The starting design is a 66-residue minibinder aimed at an acyl-CoA hydrolase from Helicobacter. It lays its second strand alongside one of the target's strands and rests its first helix against a target helix. The structures are computed, and every change in binding described here is a prediction rather than a measurement.

Target sequence: MEDIFDPKSLTMSVLASPSMANFSGVMHGGELMKLLDQVAYACATRYCGCGVVTIGVDGMVFKNPIPIGSLVIFLASVNYVGSSSCEVGIKVISEDIKNRFVTHCNSCYFTMVAIDKEGKKVKIPPLTPTTEAEKRRFEAAKKRKEFRIQIKPY

Starting binder: SEERPAILLVILKNGSIYLFNATLREDMSQEELKEIAKKLLILYFPEDEDVKENIDNLIVEAIFFN

Here is the predicted structure of the unmutated complex.
Amino acid sequence: MEDIFDPKSLTMSVLASPSMANFSGVMHGGELMKLLDQVAYACATRYCGCGVVTIGVDGMVFKNPIPIGSLVIFLASVNYVGSSSCEVGIKVISEDIKNRFVTHCNSCYFTMVAIDKEGKKVKIPPLTPTTEAEKRRFEAAKKRKEFRIQIKPY
Amino acid sequence: SEERPAILLVILKNGSIYLFNATLREDMSQEELKEIAKKLLILYFPEDEDVKENIDNLIVEAIFFN
């Protein structure tokens, strides 16, 4: 049996429509956040093969606004897998379709937890990075997880 | 005050905005917040040229959940 998709990644594209705009003609931050959560959910669900929940978002950067009429491209990957949790990294670029240039607009990291239908944690399939890019993302995500563990919420 | 979950907002002079989860005290000084921000920026975005150029000119704010 042959896989049609790379289970470790997901790409989603959305045309930035006027309904997503603020009065300045760029995508509203709330709309971007909703799309990011959807992309993180889809990416993690594809990899885990089960339901997932978002337990945190971290390291978010807003570099450039997203113009209405641009093609918004979400590049997501599962960077690191623990036992029942994983990190999904997302990079957002906008493409000016007419002029064929791209702009980096946003990046962030989501922590997702795999759950069964009863809400219990489920073990995620182990991730083995194979390419140099995958190895770099894995090691960077591992360092981020170690830092988060050191920061206690009390 | 006690340490509690917060968002650390970091703004560079070029207008780029970075958000991090952090455990902070409401009474932390600006210098303490900036030191945390620098560590987080380097950890999450070590190759980011905007970070490299602006690491000593951060505007920081802690945002606490209700």
């Amino acid at each position: 049996m042959e896989d049609i998709f790379d289970p470790k990644s997901l790409t989603m594209s959305v045309l930035a429509s006027p309904s997503m705009a603020n009065f300045s003609g760029v995508m509203h931050g709330g709309e971007l956040m909703k799309l990011l959560d959807q992309v993180a959910y889809a990416c993690a669900t594809r990899y885990c093969g089960c339901g997932v929940v978002t337990i945190g978002v971290d390291g978010m950067v807003f570099k450039n606004p997203i113009p209405i009429g641009s093609l918004v491209i979400f590049l997501a990957s599962v960077n690191y897998v623990g036992s029942s949790s994983c990190e999904v990294g997302i990079k957002v670029i906008s493409e000016d379709i007419k002029n064929r240039f791209v702009t980096h607009c946003n990046s962030c990291y989501f922590t997702m937890v795999a759950i069964d239908k009863e809400g219990k944690k489920v073990k995620i399939p182990p991730l083995t990075p194979t390419t140099e890019a995958e190895k770099r993302r894995f090691e960077a995500a591992k360092k981020r997880k170690e830092f988060r563990i050191q920061i206690k919420p009390y | 005050s006690e340490e509690r979950p917060a968002i650390l907002l970091v703004i560079l002079k070029n207008g780029s905005i970075y958000l991090f989860n952090a455990t902070l005290r409401e009474d932390m000084s600006q210098e303490e917040l900036k030191e945390i921000a620098k560590k987080l920026l380097i950890l999450y975005f070590p190759e980011d040229e905007d970070v490299k150029e602006n690491i000593d000119n951060l505007i920081v704010e802690a945002i606490f959940f209700n």

The binder's strand makes backbone hydrogen bonds with the target's Gly59, Met60 and Phe62. On the binder's helix, Leu40, Leu43 and Tyr44 meet a target patch that includes Arg144 and Phe147, while Phe45 reaches from the following loop to the target's sheet. The binder's Asp48 and Asp50 both form salt bridges with the target's Lys63.

## Trial 1: F45M

The binder's Phe45 lies against the target's Gly59, Val61 and Tyr109. With F45M included, the binder is predicted to fall far short of the starting design. No reliable bound arrangement emerges. Methionine is hydrophobic too, but a flexible chain probably cannot cover this patch as a flat ring does.

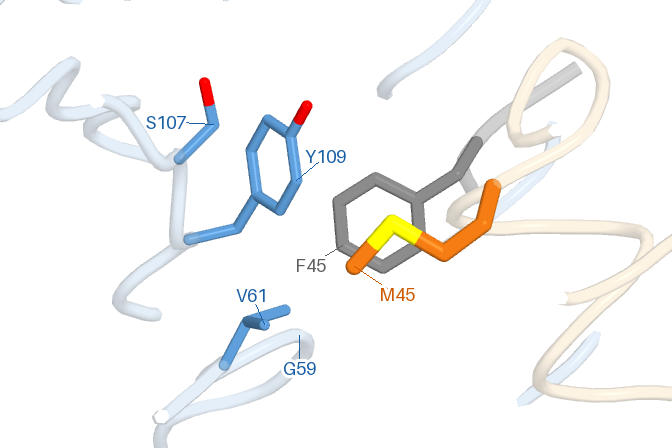
F45M with the target's Gly59, Val61, Ser107 and Tyr109, with the old side chain gray, the new one orange and target residues blue. Here and below, any dashes link polar atoms that lie close in one sampled model; the text goes by what most predictions agree on, which may be fewer bonds.

## Trial 2: L43Y and F45M

F45M now comes with L43Y, which replaces a helix leucine nestled against the target's Lys143, Arg144 and Phe147. In predicted binding, the starting design has a large advantage. The variant's placement is uncertain, and since F45M was already damaging alone, the tyrosine's own effect is unknown.

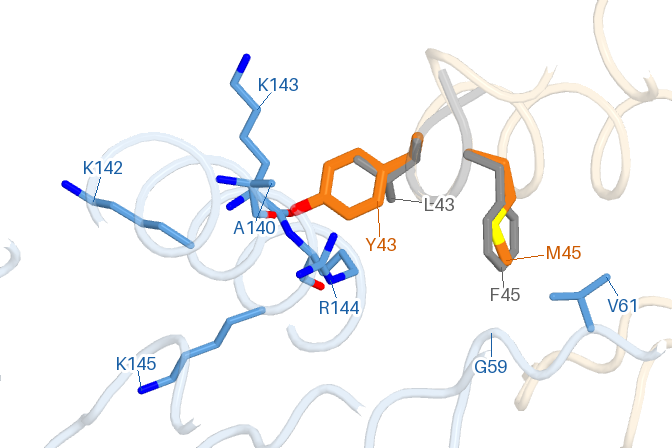
L43Y and F45M laid onto the earlier design's pose, with target residues including Val61, Lys143 and Arg144.

## Trial 3: L43R

The same binder leucine, beside the target's Lys143, Arg144 and Phe147, becomes arginine. The modelled complex is far weaker than the starting one and has no dependable geometry. A likely reason is that arginine brings positive charge to an already positive patch, while giving up leucine's compact hydrophobic surface.

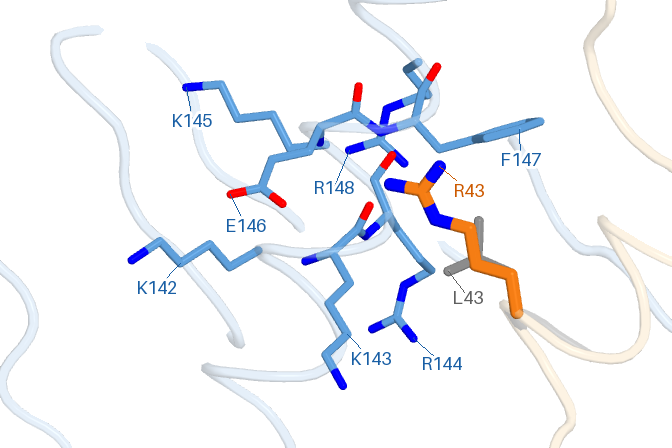
L43R laid onto the earlier design's pose, with target residues including Lys143, Arg144 and Phe147.

## Trial 4: L40D

One helical turn away, the binder's Leu40 leans on the target's Phe147. L40D renders the binder much less potent in the prediction, leaving it without a convincing placement. Aspartate is short and charged, so it is probably a poor partner for an aromatic ring, and it may also weaken the binder's helix.

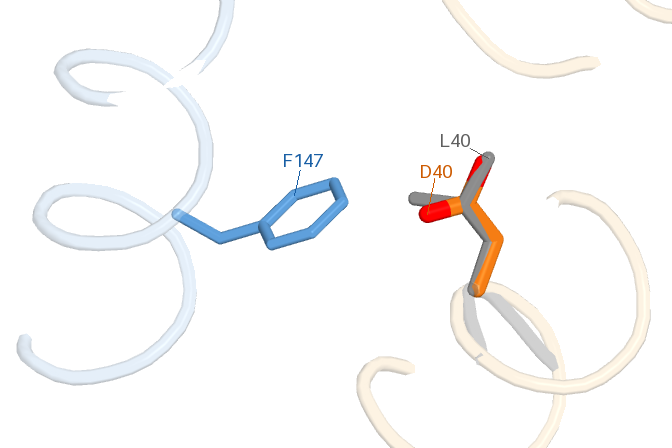
L40D laid onto the earlier design's pose, with the target's Phe147.

## Trial 5: I59E

The binder's Ile59 sits on its third strand and has no steady contact with the target. Introducing I59E greatly raises the predicted affinity, and this variant becomes the best design so far.

The glutamate makes no lasting contact either. Elsewhere, the backbone of the binder's Asn21 gains a hydrogen bond to the target's Arg148, and the binder's Lys39 settles against the target's Phe147. The effect seems indirect, perhaps a shift in how the binder sits, but the contacts do not reveal its cause.

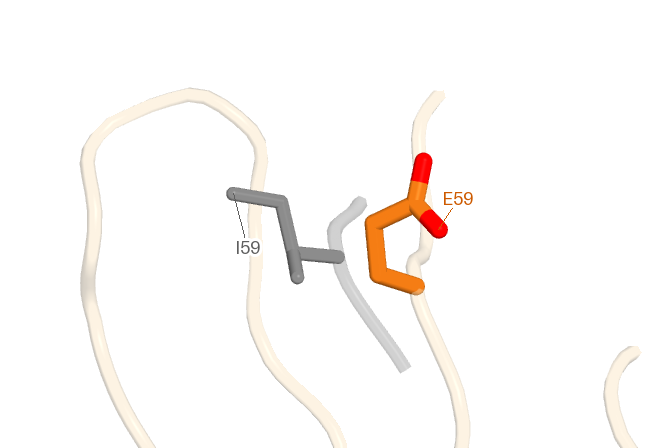
I59E, with no target residue close enough to be drawn.

## Trial 6: E3M

Glu3, in a loop near the binder's start, only grazes the target's Lys152, Pro153 and Tyr154. With E3M, the binder is expected to underperform the best design so far.

Methionine finds no steady partner. The two contacts gained with I59E disappear, as does the packing of the binder's Leu19 on the target's Phe62. Those losses may account for the decline, though how they follow from this substitution is unclear.

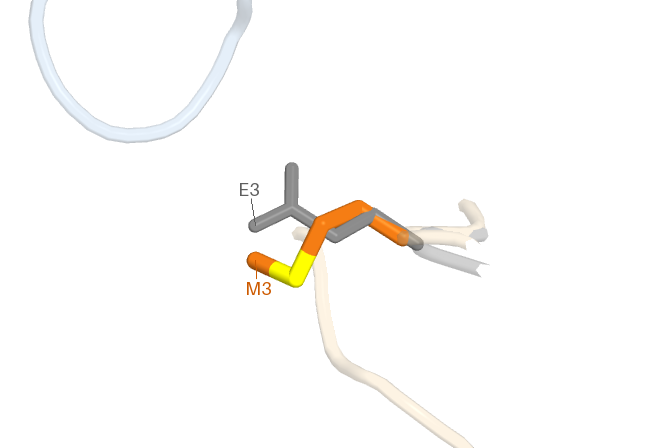
E3M with the old binder laid onto the new pose and no target residue close enough to be drawn.

## Trial 7: L19P

In the paired strand, the binder's Leu19 shares a backbone hydrogen bond with the target's Met60 and touches its Phe62. For L19P, the computed comparison strongly favors the best design so far, and the variant cannot be placed reliably. Proline lacks a backbone NH and fits poorly within a strand, so it probably disrupts the pairing.

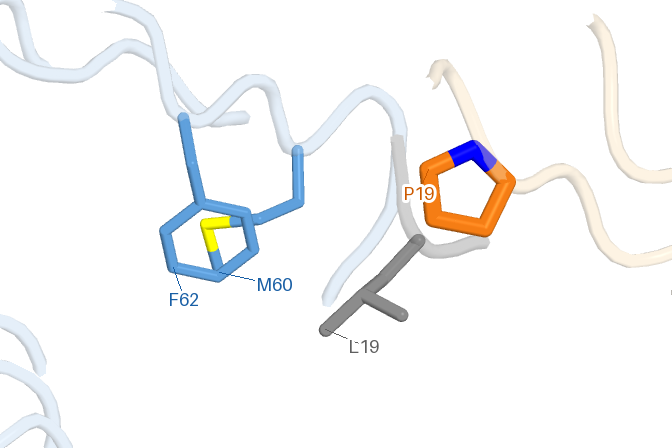
L19P with the target's Met60 and Phe62.

## Trial 8: E3Y and Y18H

E3Y replaces the binder glutamate that skims the target's last three residues. Y18H replaces a strand tyrosine that rests on the target's Val61 and hydrogen-bonds to its Lys63. The resulting complex is predicted to be far looser than that of the best design so far.

The binder's Tyr3 has no steady contact, and His18 keeps the packing but loses the hydrogen bond. The binder's Asn21 and Tyr44 also let go of the target's Arg148, and Lys39 leaves the target's Phe147. Histidine may be too short to reach Lys63, but this pair cannot separate the two substitutions' effects.

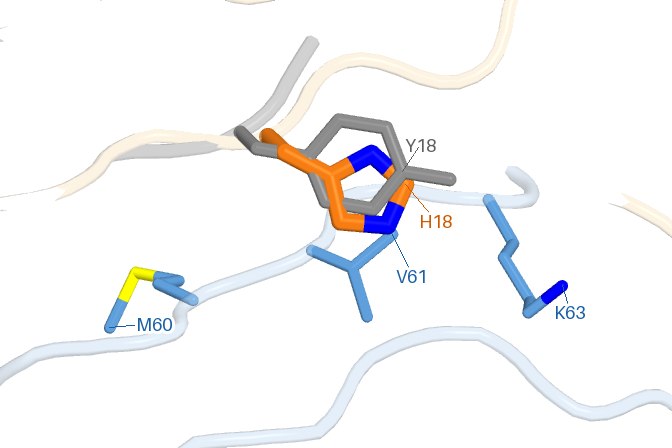
Y18H with the target's Met60, Val61 and Lys63.

## Trial 9: Y18M

Here the binder's Tyr18, partner to the target's Val61 and Lys63, changes alone. Y18M makes the binder far less potent by prediction, with no trustworthy bound position. Neither methionine nor histidine offers tyrosine's ring tipped with a hydroxyl, which suggests that the site rewards packing and hydrogen bonding together.

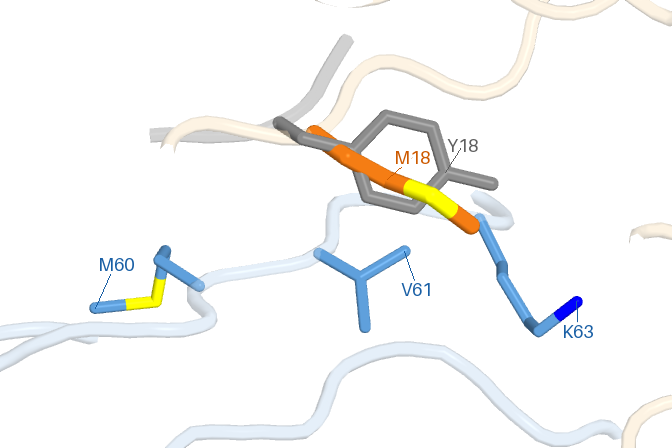
Y18M with the target's Met60, Val61 and Lys63.

## Trial 10: Y44N and D50W

The binder's Tyr44 packs against the target's Asp58, Gly59, Tyr109 and Arg144, hydrogen-bonds to Arg148, and bonds through its backbone to Tyr109. The binder's Asp50 pairs with the target's Lys63. Introducing Y44N and D50W sharply lowers the expected affinity, and the binder's position becomes uncertain. Losing either the well-connected ring or the salt bridge could be responsible.

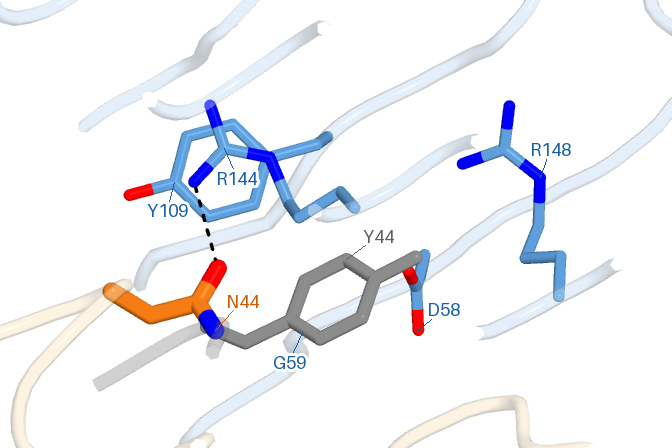
Y44N with the target's Asp58, Gly59, Tyr109, Arg144 and Arg148.

## Trial 11: Y44K and D48Q

Y44K replaces the same tyrosine, while D48Q neutralizes the binder's other partner for the target's Lys63. Carrying both, the binder is predicted to trail the best design so far by a wide margin. No credible complex emerges. Lysine may be repelled by the target's Arg144 and Arg148, and glutamine cannot form a salt bridge, but their shares of the loss are unknown.

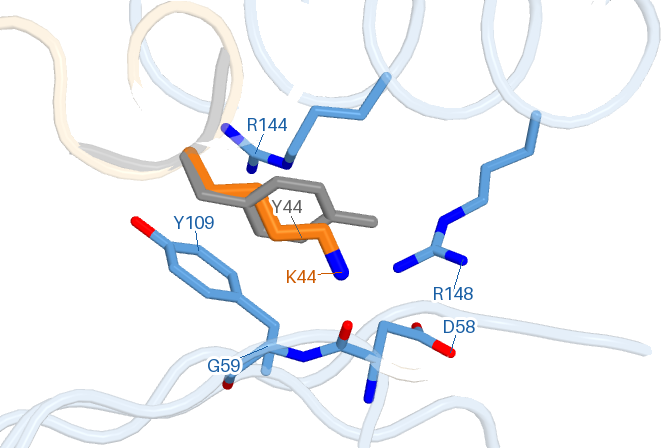
Y44K laid onto the earlier design's pose, with the target's Asp58, Tyr109, Arg144 and Arg148.

## Trial 12: N21T and T23P

The binder's Asn21 uses its backbone to hydrogen-bond with the target's Asp58 and Arg148. At the end of the same strand, Thr23 brushes the target's Ile151 and Lys152. With N21T and T23P, the advantage in predicted binding goes to the variant, which becomes the best design so far, retaining I59E.

Thr21 keeps both bonds and adds one to the backbone of the target's Val57. Pro23 packs against the target's Ile151, although the binder's Leu19 loses its contact with the target's Phe62. Threonine suits strands, and proline may be tolerated here because it lies beyond the paired stretch. Either could be behind the gain.

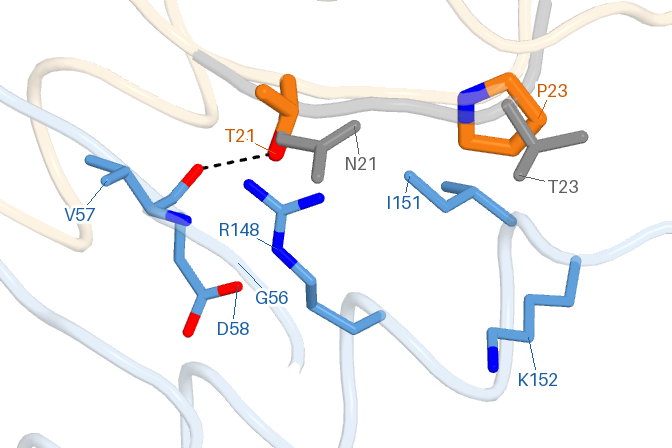
N21T and T23P with target residues including Val57, Asp58, Arg148 and Ile151.

## Trial 13: E3Y and S16T

The binder's Glu3 now just reaches the target's Ile151, and Ser16, on the second strand, lightly touches the target's Phe62 and Lys63. With E3Y and S16T, the modelled complex is tighter than that of the best design so far, and both substitutions are carried forward.

Tyr3 lies against the target's Pro153 and Tyr154, while Thr16 remains at the fringe. Aromatic rings pack well on proline, and threonine may steady the strand, but neither effect is isolated. Tyr3 made no such contact in trial 8, so its fit apparently depends on the rest of the binder.

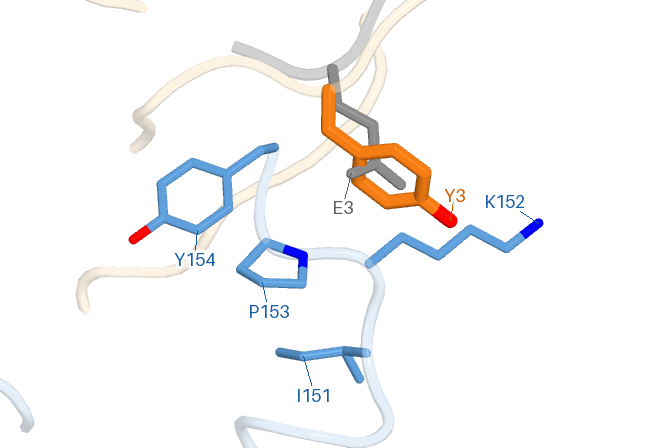
E3Y with the target's Ile151, Lys152, Pro153 and Tyr154.

## Trial 14: F20K and Y44F

The binder's Phe20 covers the target's Gly59, and Tyr44 sits among the target's Asp58, Tyr109, Arg144 and Arg148. F20K and Y44F together render the binder far less potent in the computation, with no well-defined placement. One removes a ring from the flat surface that glycine leaves open, and the other removes a hydroxyl that probably bonds to Arg148. Either loss might matter.

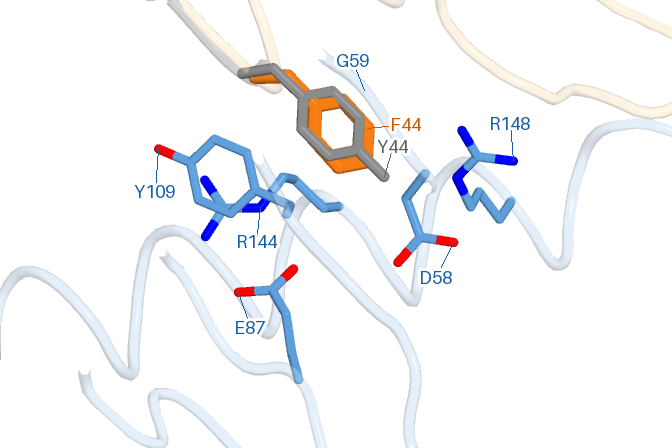
Y44F laid onto the earlier design's pose, with target residues including Asp58, Glu87, Tyr109 and Arg148.

## Trial 15: Y44N

This time the binder's Tyr44, with its packing and its bonds to the target's Tyr109 and Arg148, changes alone. Introducing Y44N greatly lowers the predicted affinity.

Asn44 retains only the contact with the target's Arg144. Other contacts shift too, with the binder's Thr21 moving its backbone pairing from the target's Asp58 to Val57. Asparagine seems too small to span this site, and all the replacements tried are consistent with a need for the whole tyrosine.

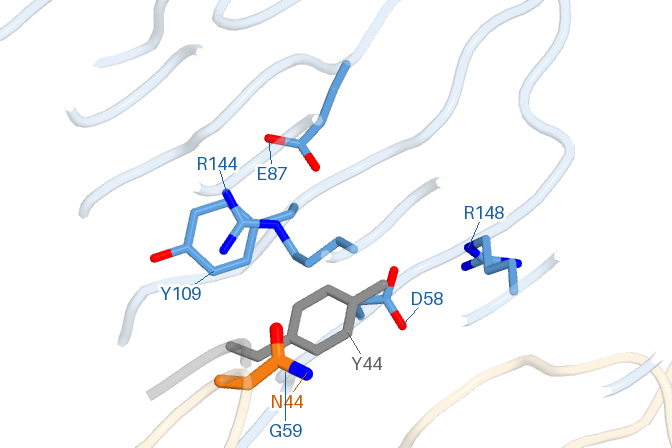
Y44N with target residues including Asp58, Tyr109, Arg144 and Arg148.

## Trial 16: R4E and M28L

Neither Arg4, on the binder's first strand, nor Met28, in a loop, has a steady target contact. With R4E and M28L included, the binder is expected to underperform the best design so far.

The new residues also stay clear of the target. The binder's Tyr3 gains a hydrogen bond to the backbone of the target's Ile151 but loses its packing on Tyr154. These small shifts do not clearly explain the decline.

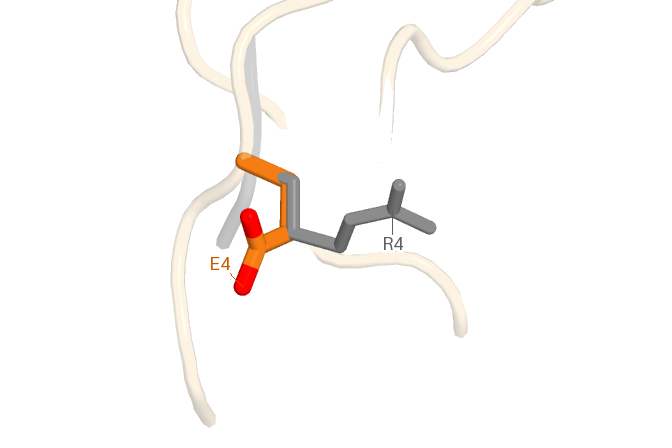
R4E, with no target residue close enough to be drawn.

## What this target wants

The best design overall comes from trial 13 and carries E3Y, S16T, N21T, T23P and I59E. It is predicted to bind far better than the start, with a confidently modelled interface.

Final binder: SEYRPAILLVILKNGTIYLFTAPLREDMSQEELKEIAKKLLILYFPEDEDVKENIDNLEVEAIFFN

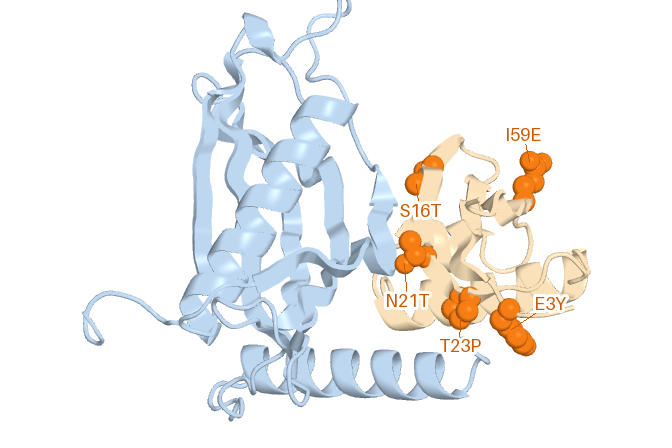
The final complex, with the target pale blue, the binder pale orange and side chains that differ from the start as orange spheres.

The predictions favor an unbroken strand from binder positions 17 to 21, paired with the target's Val57 to Phe62. They favor tyrosines at binder positions 18 and 44, which both pack and hydrogen-bond, phenylalanine at 45, and leucines at 40 and 43 against the target's Phe147. The binder's Phe20 and its two aspartates facing the target's Lys63 look worth keeping, though none was changed alone.

Away from this core, the predictions favor glutamate at binder position 59, for reasons that remain unclear. They also favor Thr21 with Pro23, and Tyr3 with Thr16, pairs that add packing on the target's tail. They disfavor proline within the paired strand, charge in place of the two helix leucines, and smaller or more flexible substitutes for the binder's Tyr18, Tyr44 and Phe45.